Side-chain choices in a minibinder against the UPF0235 protein HOO96_11730

The surface that this minibinder covers on its target, the bacterial UPF0235 protein HOO96_11730, is a patch of strands and loops. Arginines lie there alongside prolines, a tyrosine and small polar residues. The binder, 91 residues long, meets the patch with two helices. All structures and changes in binding described here are predicted by computation, and none has been measured in a laboratory.

Target sequence: MRIEVYAKPRAKKSAILGAREGALEVALAAMPVEGAANDELVATLAKALGLRKADVELVRGQGSRTKLVILHGIAEADLRARLDLLSR

Starting binder sequence: SKEDLKEDMAILASILYDIVMSIIKIIKGIIELIRVILSGRASRQEIQLVIQDIRDKIRDFIDALKELPQAIIDIRESRRRVAAGGEHHHQ

Structure prediction before any mutation:
Amino acid sequence: MRIEVYAKPRAKKSAILGAREGALEVALAAMPVEGAANDELVATLAKALGLRKADVELVRGQGSRTKLVILHGIAEADLRARLDLLSR
Amino acid sequence: SKEDLKEDMAILASILYDIVMSIIKIIKGIIELIRVILSGRASRQEIQLVIQDIRDKIRDFIDALKELPQAIIDIRESRRRVAAGGEHHHQ
């Protein structure tokens, strides 16, 4: 499944903040250094969505806050259900 | 605390780095757009992808600029708390 992610760096803790206008907003407890911030994003998404890190593929936007991510092994309905549970 | 001040200074430095790097990336993106257009071989879709990358970098720049006021406020408050911590205990 392909999603747009907007990464917000310099947060106190890493967490999925919610979905807005077709993009998933994710707070990252990392400085916006390409390698470290991208690794933290993958780890945050994998943990929050119950996926393995290998199931989270950063396709585009390695040097940008706006990123394109493929989530392997999850359907849109399942993603939405997990996001609804996190927002409660 | 002195730990909070050090952390706030690191955050400011990171924001300034972001601003500078965003400008550089915007310039590189514009150069790439010119190269792609002048090649005469790029599809409309390829050109639009380069433009979208530039728009994303402009957004990153603006968002980094928006973080400056609060980062400065945080540093001033952390410096004040370090100073006041020593004086506040003299009562």
């Amino acid at each position: 499944m392909r999603i747009e992610v907007y990464a917000k760096p310099r947060a106190k803790k890493s967490a999925i903040l919610g979905a807005r206008e077709g993009a998933l907003e994710v707070a990252l407890a990392a400085m916006p250094v390409e390698g470290a911030a991208n690794d933290e994003l993958v780890a945050t998404l994998a943990k929050a969505l119950g996926l393995r890190k290998a199931d989270v593929e950063l396709v585009r936007g390695q040097g940008s806050r706006t990123k394109l991510v493929i989530l392997h092994g999850i359907a849109e309905a399942d993603l939405r259900a997990r996001l609804d549970l996190l927002s409660r | 605390s002195k730990e909070d001040l050090k952390e706030d200074m690191a955050i400011l430095a990171s924001i300034l780095y972001d601003i500078v790097m965003s400008i550089i990336k915007i310039i590189k993106g514009i150069i790439e757009l010119i190269r792609v257009i002048l090649s005469g071989r790029a599809s409309r879709q390829e050109i639009q992808l380069v433009i979208q990358d530039i728009r994303d970098k402009i957004r990153d720049f603006i968002d980094a600029l928006k973080e400056l006021p609060q980062a400065i406020i945080d540093i001033r408050e952390s410096r004040r708390r370090v100073a006041a911590g020593g004086e506040h205990h003299h009562q």

On the binder's first helix, Ser14 and Ile15 meet target Arg10, Asp18 forms salt bridges with target Arg10 and Arg65, and Lys25 reaches the backbone of target Gly63. On the second helix, Asp56, Arg59 and Asp63 face the target's strands at Thr66 and Tyr6, while Asp60 and Glu67 face its loops. Each mutant is compared with its parent, the best design up to that point.

The mutation D56N, on the second helix, is predicted to boost binding. Binder Asn56 rests against target Thr66 just as the aspartate does, and neighbouring binder Lys57 gains contact with target Ser64. The amide keeps nearly the same shape without the charge, which may make it cheaper to shield from water. This mutant becomes the parent.

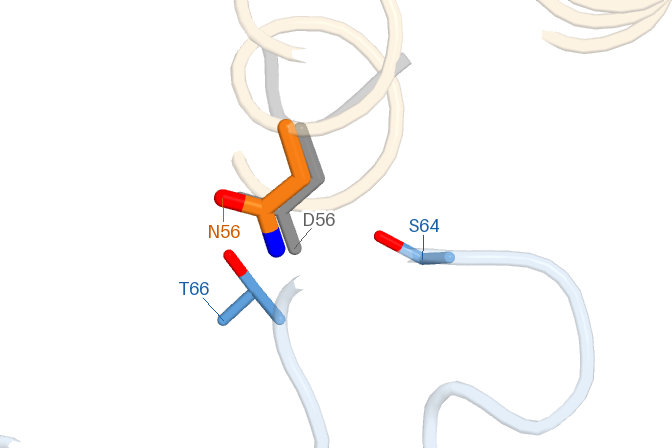
D56N is shown near target Ser64 and Thr66, with the old side chain in gray, the new one in orange and target residues in blue. These views use one predicted model apiece and draw its polar contacts as dashes; the text goes by what most predictions agree on, which may be fewer bonds.

With R59K, predicted binding is essentially unchanged. Both long, positive side chains lie against target Tyr6, so the guanidinium group seems dispensable. Nearby, binder Asp60 takes over from Lys57 in pressing against target Ser64. The parent keeps Arg59.

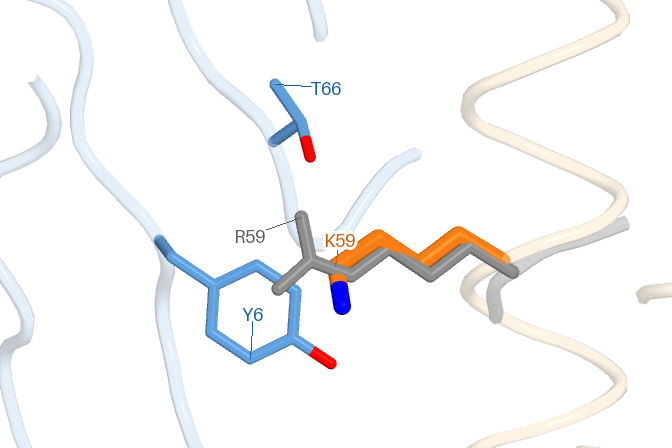
R59K is shown with target Tyr6 and Thr66.

Combining N56T and K57H makes predicted binding far weaker. In the parent, Asn56 touches target Thr66, while Lys57 lies against target Ser64 and hydrogen bonds to the Gly63 backbone. The mutant cannot be placed reliably on the target. Threonine suits helices poorly and histidine lacks lysine's reach, so either could be responsible.

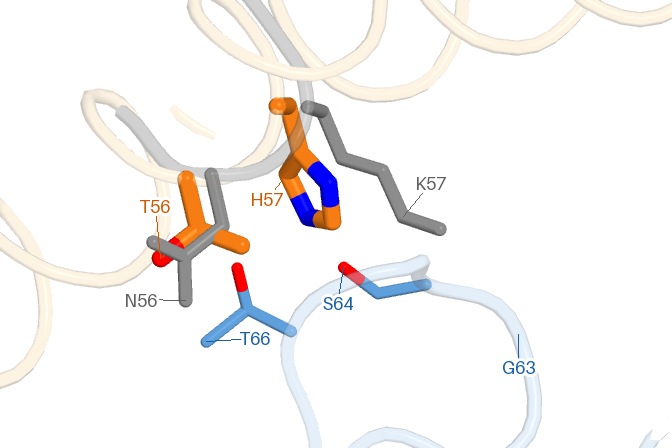
N56T and K57H appear beside target Gly63, Ser64 and Thr66.

E67D is predicted to diminish binding sharply. Binder Glu67 forms salt bridges with target Arg10 and Arg65, and with aspartate no dependable bound structure emerges. The charge is the same but the side chain is one methylene shorter, which suggests that reach matters here.

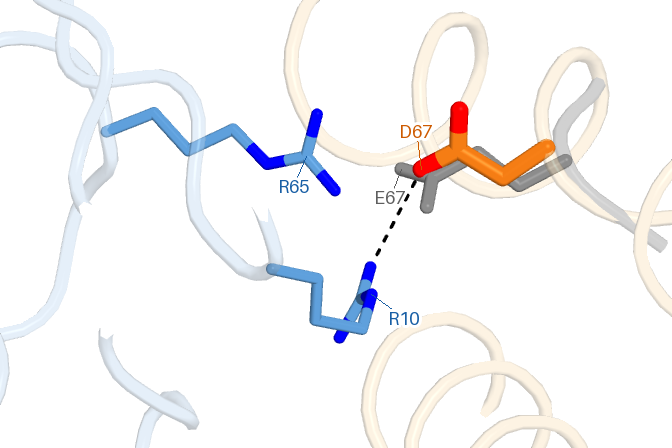
E67D is shown with target Arg10 and Arg65.

Predicted binding is also much weaker for D60W. Binder Asp60 hydrogen bonds to target Ser64 and to the backbone of Arg65, and nestles against that arginine. The mutant's placement is uncertain, plausibly because the bulky indole cannot accept these hydrogen bonds.

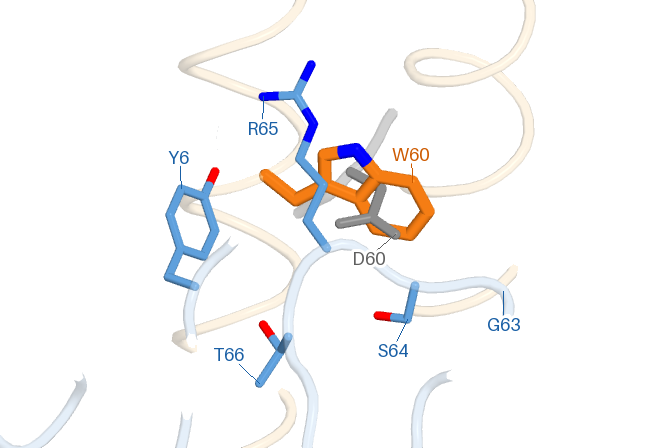
D60W appears among target Tyr6, Ser64, Arg65 and Thr66.

The double mutation D60S and D63P is predicted to diminish binding greatly, and leaves the complex poorly defined. Serine may be too short to replace Asp60 at the target loop. Proline gives up the hydrogen bond from binder Asp63 to target Tyr6 and tends to disrupt a helix. Their effects cannot be separated here.

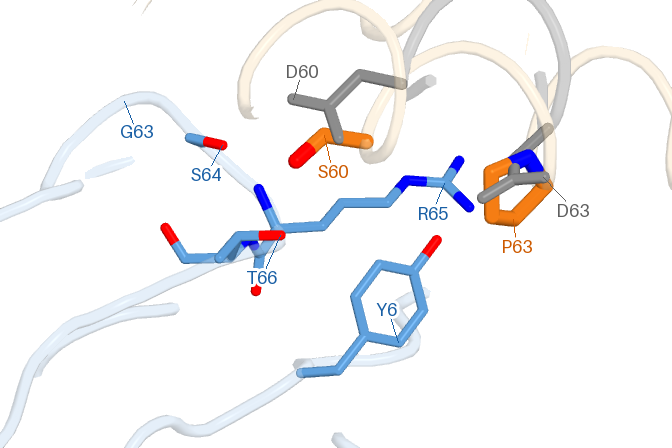
D60S and D63P are overlaid on the parent's pose near target Tyr6, Ser64 and Arg65.

On its own, D60T gives far weaker predicted binding, again without a trustworthy bound arrangement. Threonine is close to aspartate in size, so bulk alone is unlikely to explain this position's sensitivity. A hydroxyl is probably a poor substitute for the carboxylate that engages target Ser64 and Arg65.

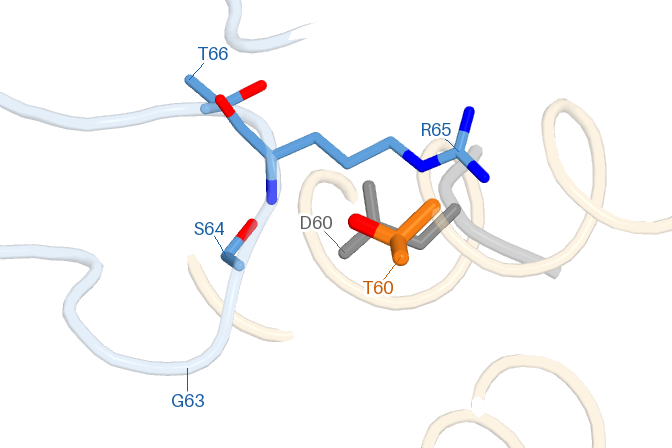
D60T is overlaid on the parent's pose near target Ser64 and Arg65.

For D60Y, predicted binding is much weaker and the binder's position is unresolved. Tyrosine can hydrogen bond, but its hydroxyl lies at the far end of a ring. Every replacement tried for Asp60 removes a compact, negative acceptor from beside target Ser64 and Arg65, which is the likeliest shared problem.

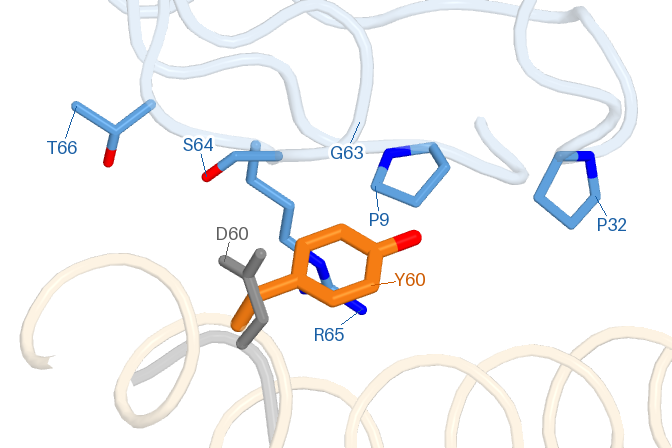
D60Y is overlaid on the parent's pose near target Pro9, Pro32, Ser64 and Arg65.

On the first helix, K25H is predicted to diminish binding. The parent's Lys25 forms a salt bridge with target Glu34 and a hydrogen bond to the backbone of target Gly63, whereas His25 only grazes Gly63. Shorter and mostly uncharged, histidine appears unable to fill either role.

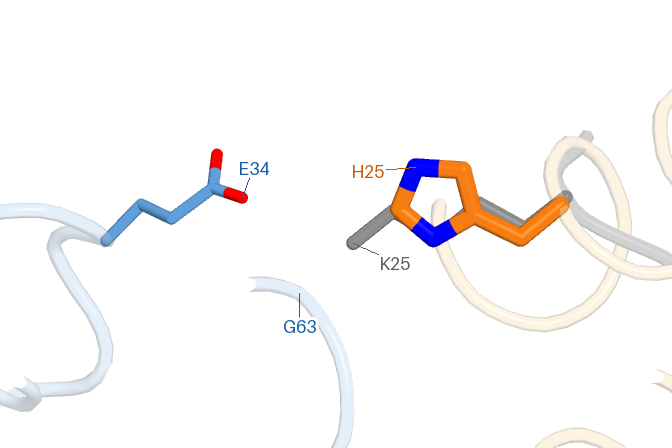
K25H is shown with target Glu34 and Gly63.

N56E makes predicted binding weaker. Binder Glu56 stays against target Thr66 and adds a salt bridge with target Arg60, but binder Lys57 loses its packing against target Ser64. Both acids at position 56 fare worse than asparagine, suggesting that a neutral amide suits the site. A new salt bridge does not guarantee a net gain.

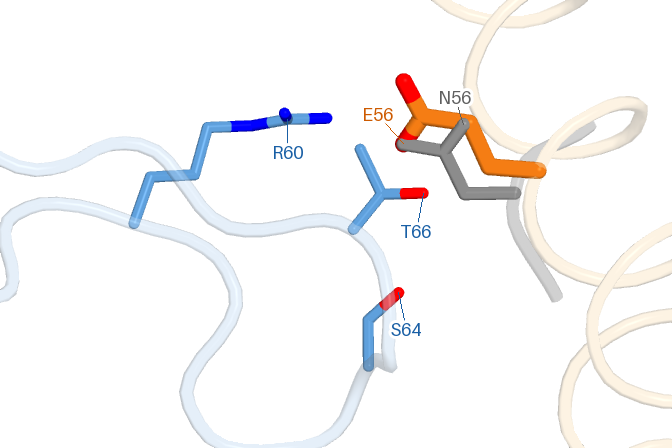
N56E appears beside target Arg60, Ser64 and Thr66.

Together, R59M and E67L are predicted to diminish binding severely, and no reliable complex is obtained. Methionine might still lie against target Tyr6 as Arg59 does, but leucine cannot reproduce the salt bridges from Glu67 to target Arg10 and Arg65. Chemistry points toward E67L, although this mutant does not isolate it.

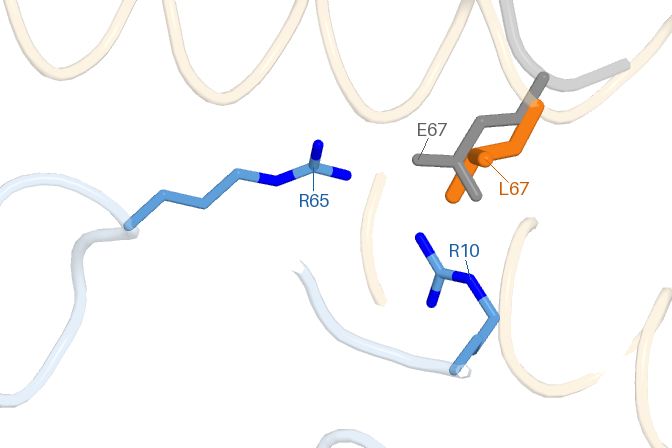
E67L is overlaid on the parent's pose near target Arg10 and Arg65.

Predicted binding is far weaker with D63Q. Binder Asp63 hydrogen bonds to target Tyr6, and although glutamine could do so in principle, the mutant finds no convincing position. The tyrosine hydroxyl may favor a shorter, charged partner.

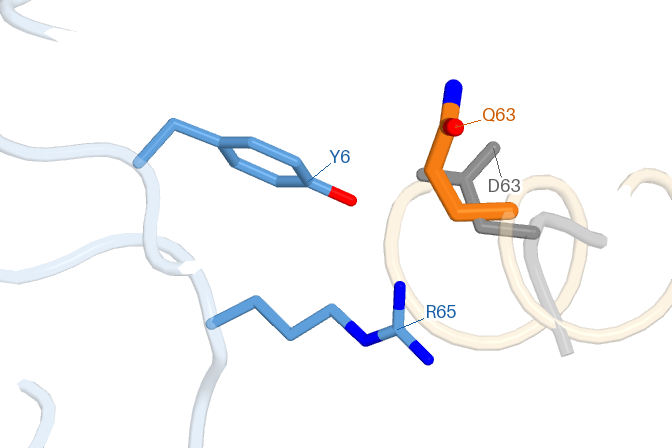
D63Q is shown with target Tyr6 and Arg65.

I15Q is predicted to diminish binding. Binder Ile15, on the first helix, leans against target Arg10, while the mutant's contacts are too uncertain to read. Arginine has a hydrocarbon stem as well as a charged tip, and isoleucine may support it better than a polar amide does.

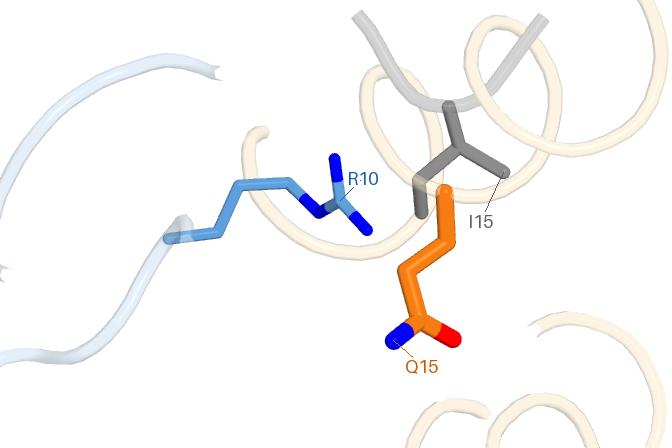
I15Q appears next to target Arg10.

With D18E, predicted binding is stronger. In the current parent, Asp18 touches target Pro32 and forms a salt bridge only with Arg10. Glu18 keeps these contacts and also pairs with target Arg65. Its extra length may make spanning the arginines easier, although aspartate reaches both in the starting design. This mutant, carrying Glu18 and Asn56, becomes the parent.

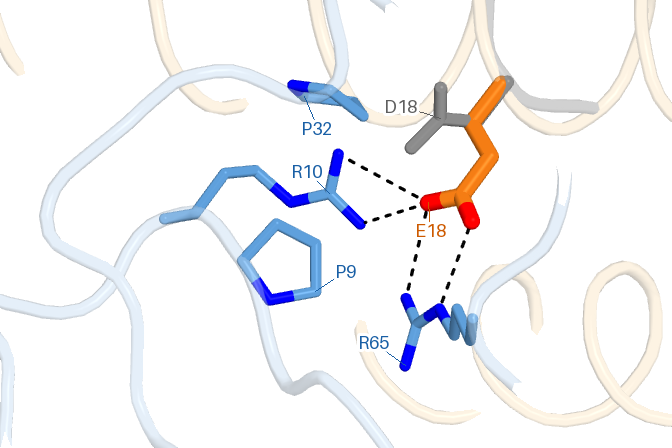
D18E is shown with target Pro9, Arg10, Pro32 and Arg65.

Pairing the reversion E18D with D53E makes predicted binding far weaker. Binder Asp18 here retains the contacts with target Arg10, Arg65 and Pro32. On the second helix, however, the salt bridge from Asp53 to target Arg60 disappears, and Glu53 finds no lasting partner. The loss exceeds the earlier gain from D18E, suggesting that D53E adds a cost of its own.

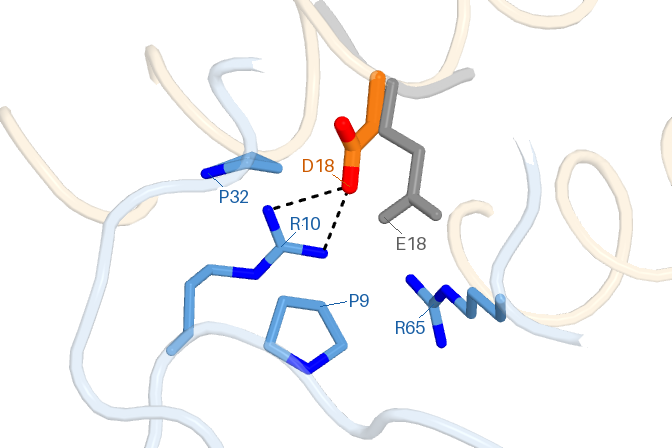
E18D appears among target Pro9, Arg10, Pro32 and Arg65.

E67Q is predicted to diminish binding greatly, leaving the bound arrangement in doubt. Glutamine has the length of glutamate but cannot form its salt bridges with target Arg10 and Arg65. Read alongside E67D, this implies that the position needs both charge and reach.

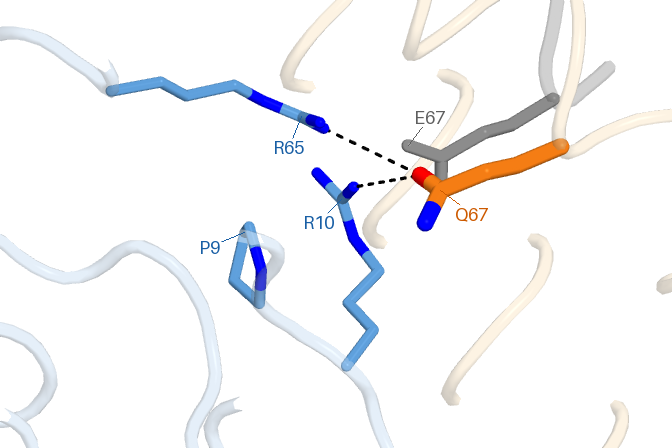
E67Q is shown with target Pro9, Arg10 and Arg65.

The double mutation I11Q and K57Y is predicted to boost binding greatly. On the first helix, Ile11 only brushes target Arg10 and Met31, whereas Gln11 settles against Arg10. On the second, Tyr57 keeps the contact with target Ser64 but gives up lysine's hydrogen bond to the Gly63 backbone. Binder Lys25 also loses its salt bridge with target Glu34. Better packing may outweigh these losses, but the contacts do not fully explain so large a gain, and neither mutation can be credited alone. Both pass into the new parent.

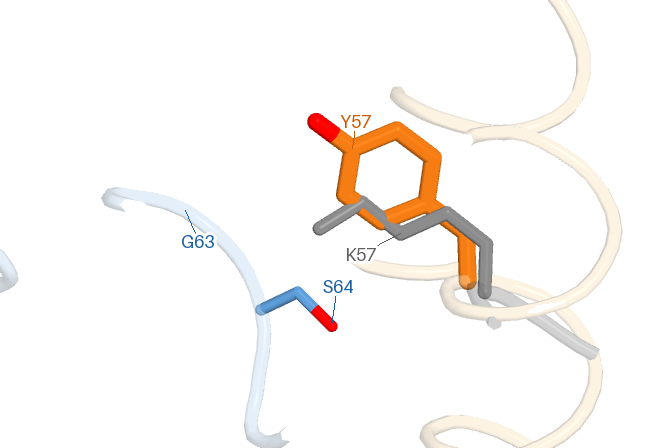
K57Y appears beside target Gly63 and Ser64.

In this background, E67L alone gives much weaker predicted binding. Binder Leu67 touches target Arg10, but the salt bridges with Arg10 and Arg65 are gone, and binder Gln11, Ser14 and Ile15 all lose their packing against Arg10. Glu67 may therefore help hold that arginine where the first helix can meet it.

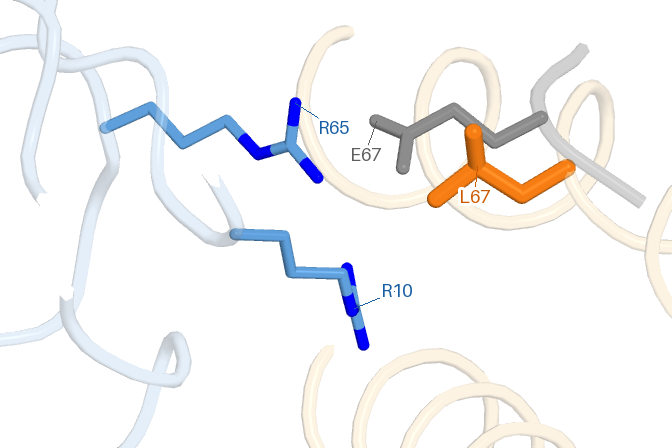
E67L is shown with target Arg10 and Arg65.

E18L together with L49H is predicted to diminish binding sharply, and the mutant has no well-defined place on the target. Leucine at 18 removes the charge that pairs with target Arg10 and Arg65. Histidine at 49, on the second helix, replaces a leucine that lies against target Arg60. Either change could contribute, and neither is kept.

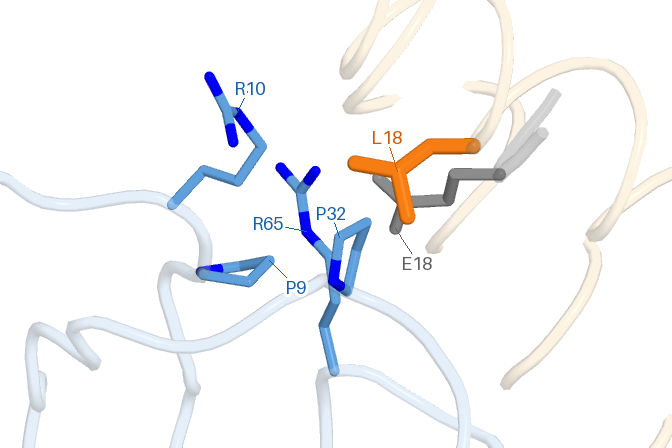
E18L appears among target Pro9, Arg10, Pro32 and Arg65.

The best design of the series carries I11Q, D18E, D56N and K57Y. Its interface is modelled with confidence, and its predicted binding is far stronger than that of the starting binder.

Final binder sequence: SKEDLKEDMAQLASILYEIVMSIIKIIKGIIELIRVILSGRASRQEIQLVIQDIRNYIRDFIDALKELPQAIIDIRESRRRVAAGGEHHHQ

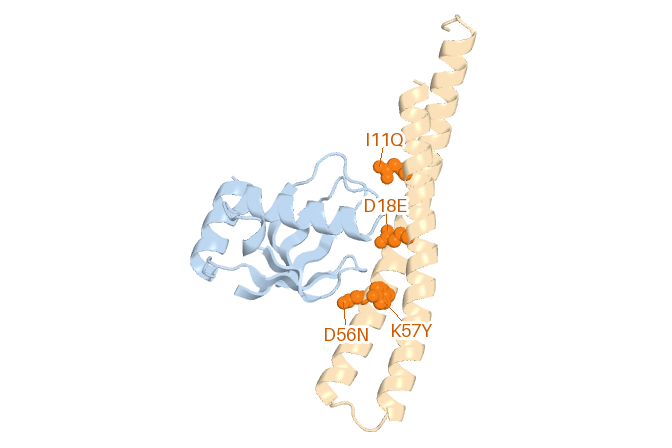
The whole final complex is shown with the target in pale blue, the binder in pale orange and the side chains that differ from the start as orange spheres.

For this target, the predictions favor acidic side chains of well-matched length. Glutamates at binder positions 18 and 67 engage target Arg10 and Arg65 from separate helices. Aspartate is preferred at 60, against target Ser64 and the Arg65 backbone, at 63, against target Tyr6, and probably at 53, against target Arg60.

Around these acids, the predictions favor close packing and hydrogen bonds. Binder Gln11, Ser14 and Ile15 gather around target Arg10, neutral Asn56 meets Thr66, and Tyr57 meets Ser64, with Gln11 and Tyr57 supported only as a pair. Lysine at 25 reaches the target's Gly63 backbone, and either arginine or lysine serves at 59. The changes to avoid are shortening or neutralizing Glu67, replacing Asp60 or Asp63, and placing an acid at 56, glutamine at 15 or histidine at 25.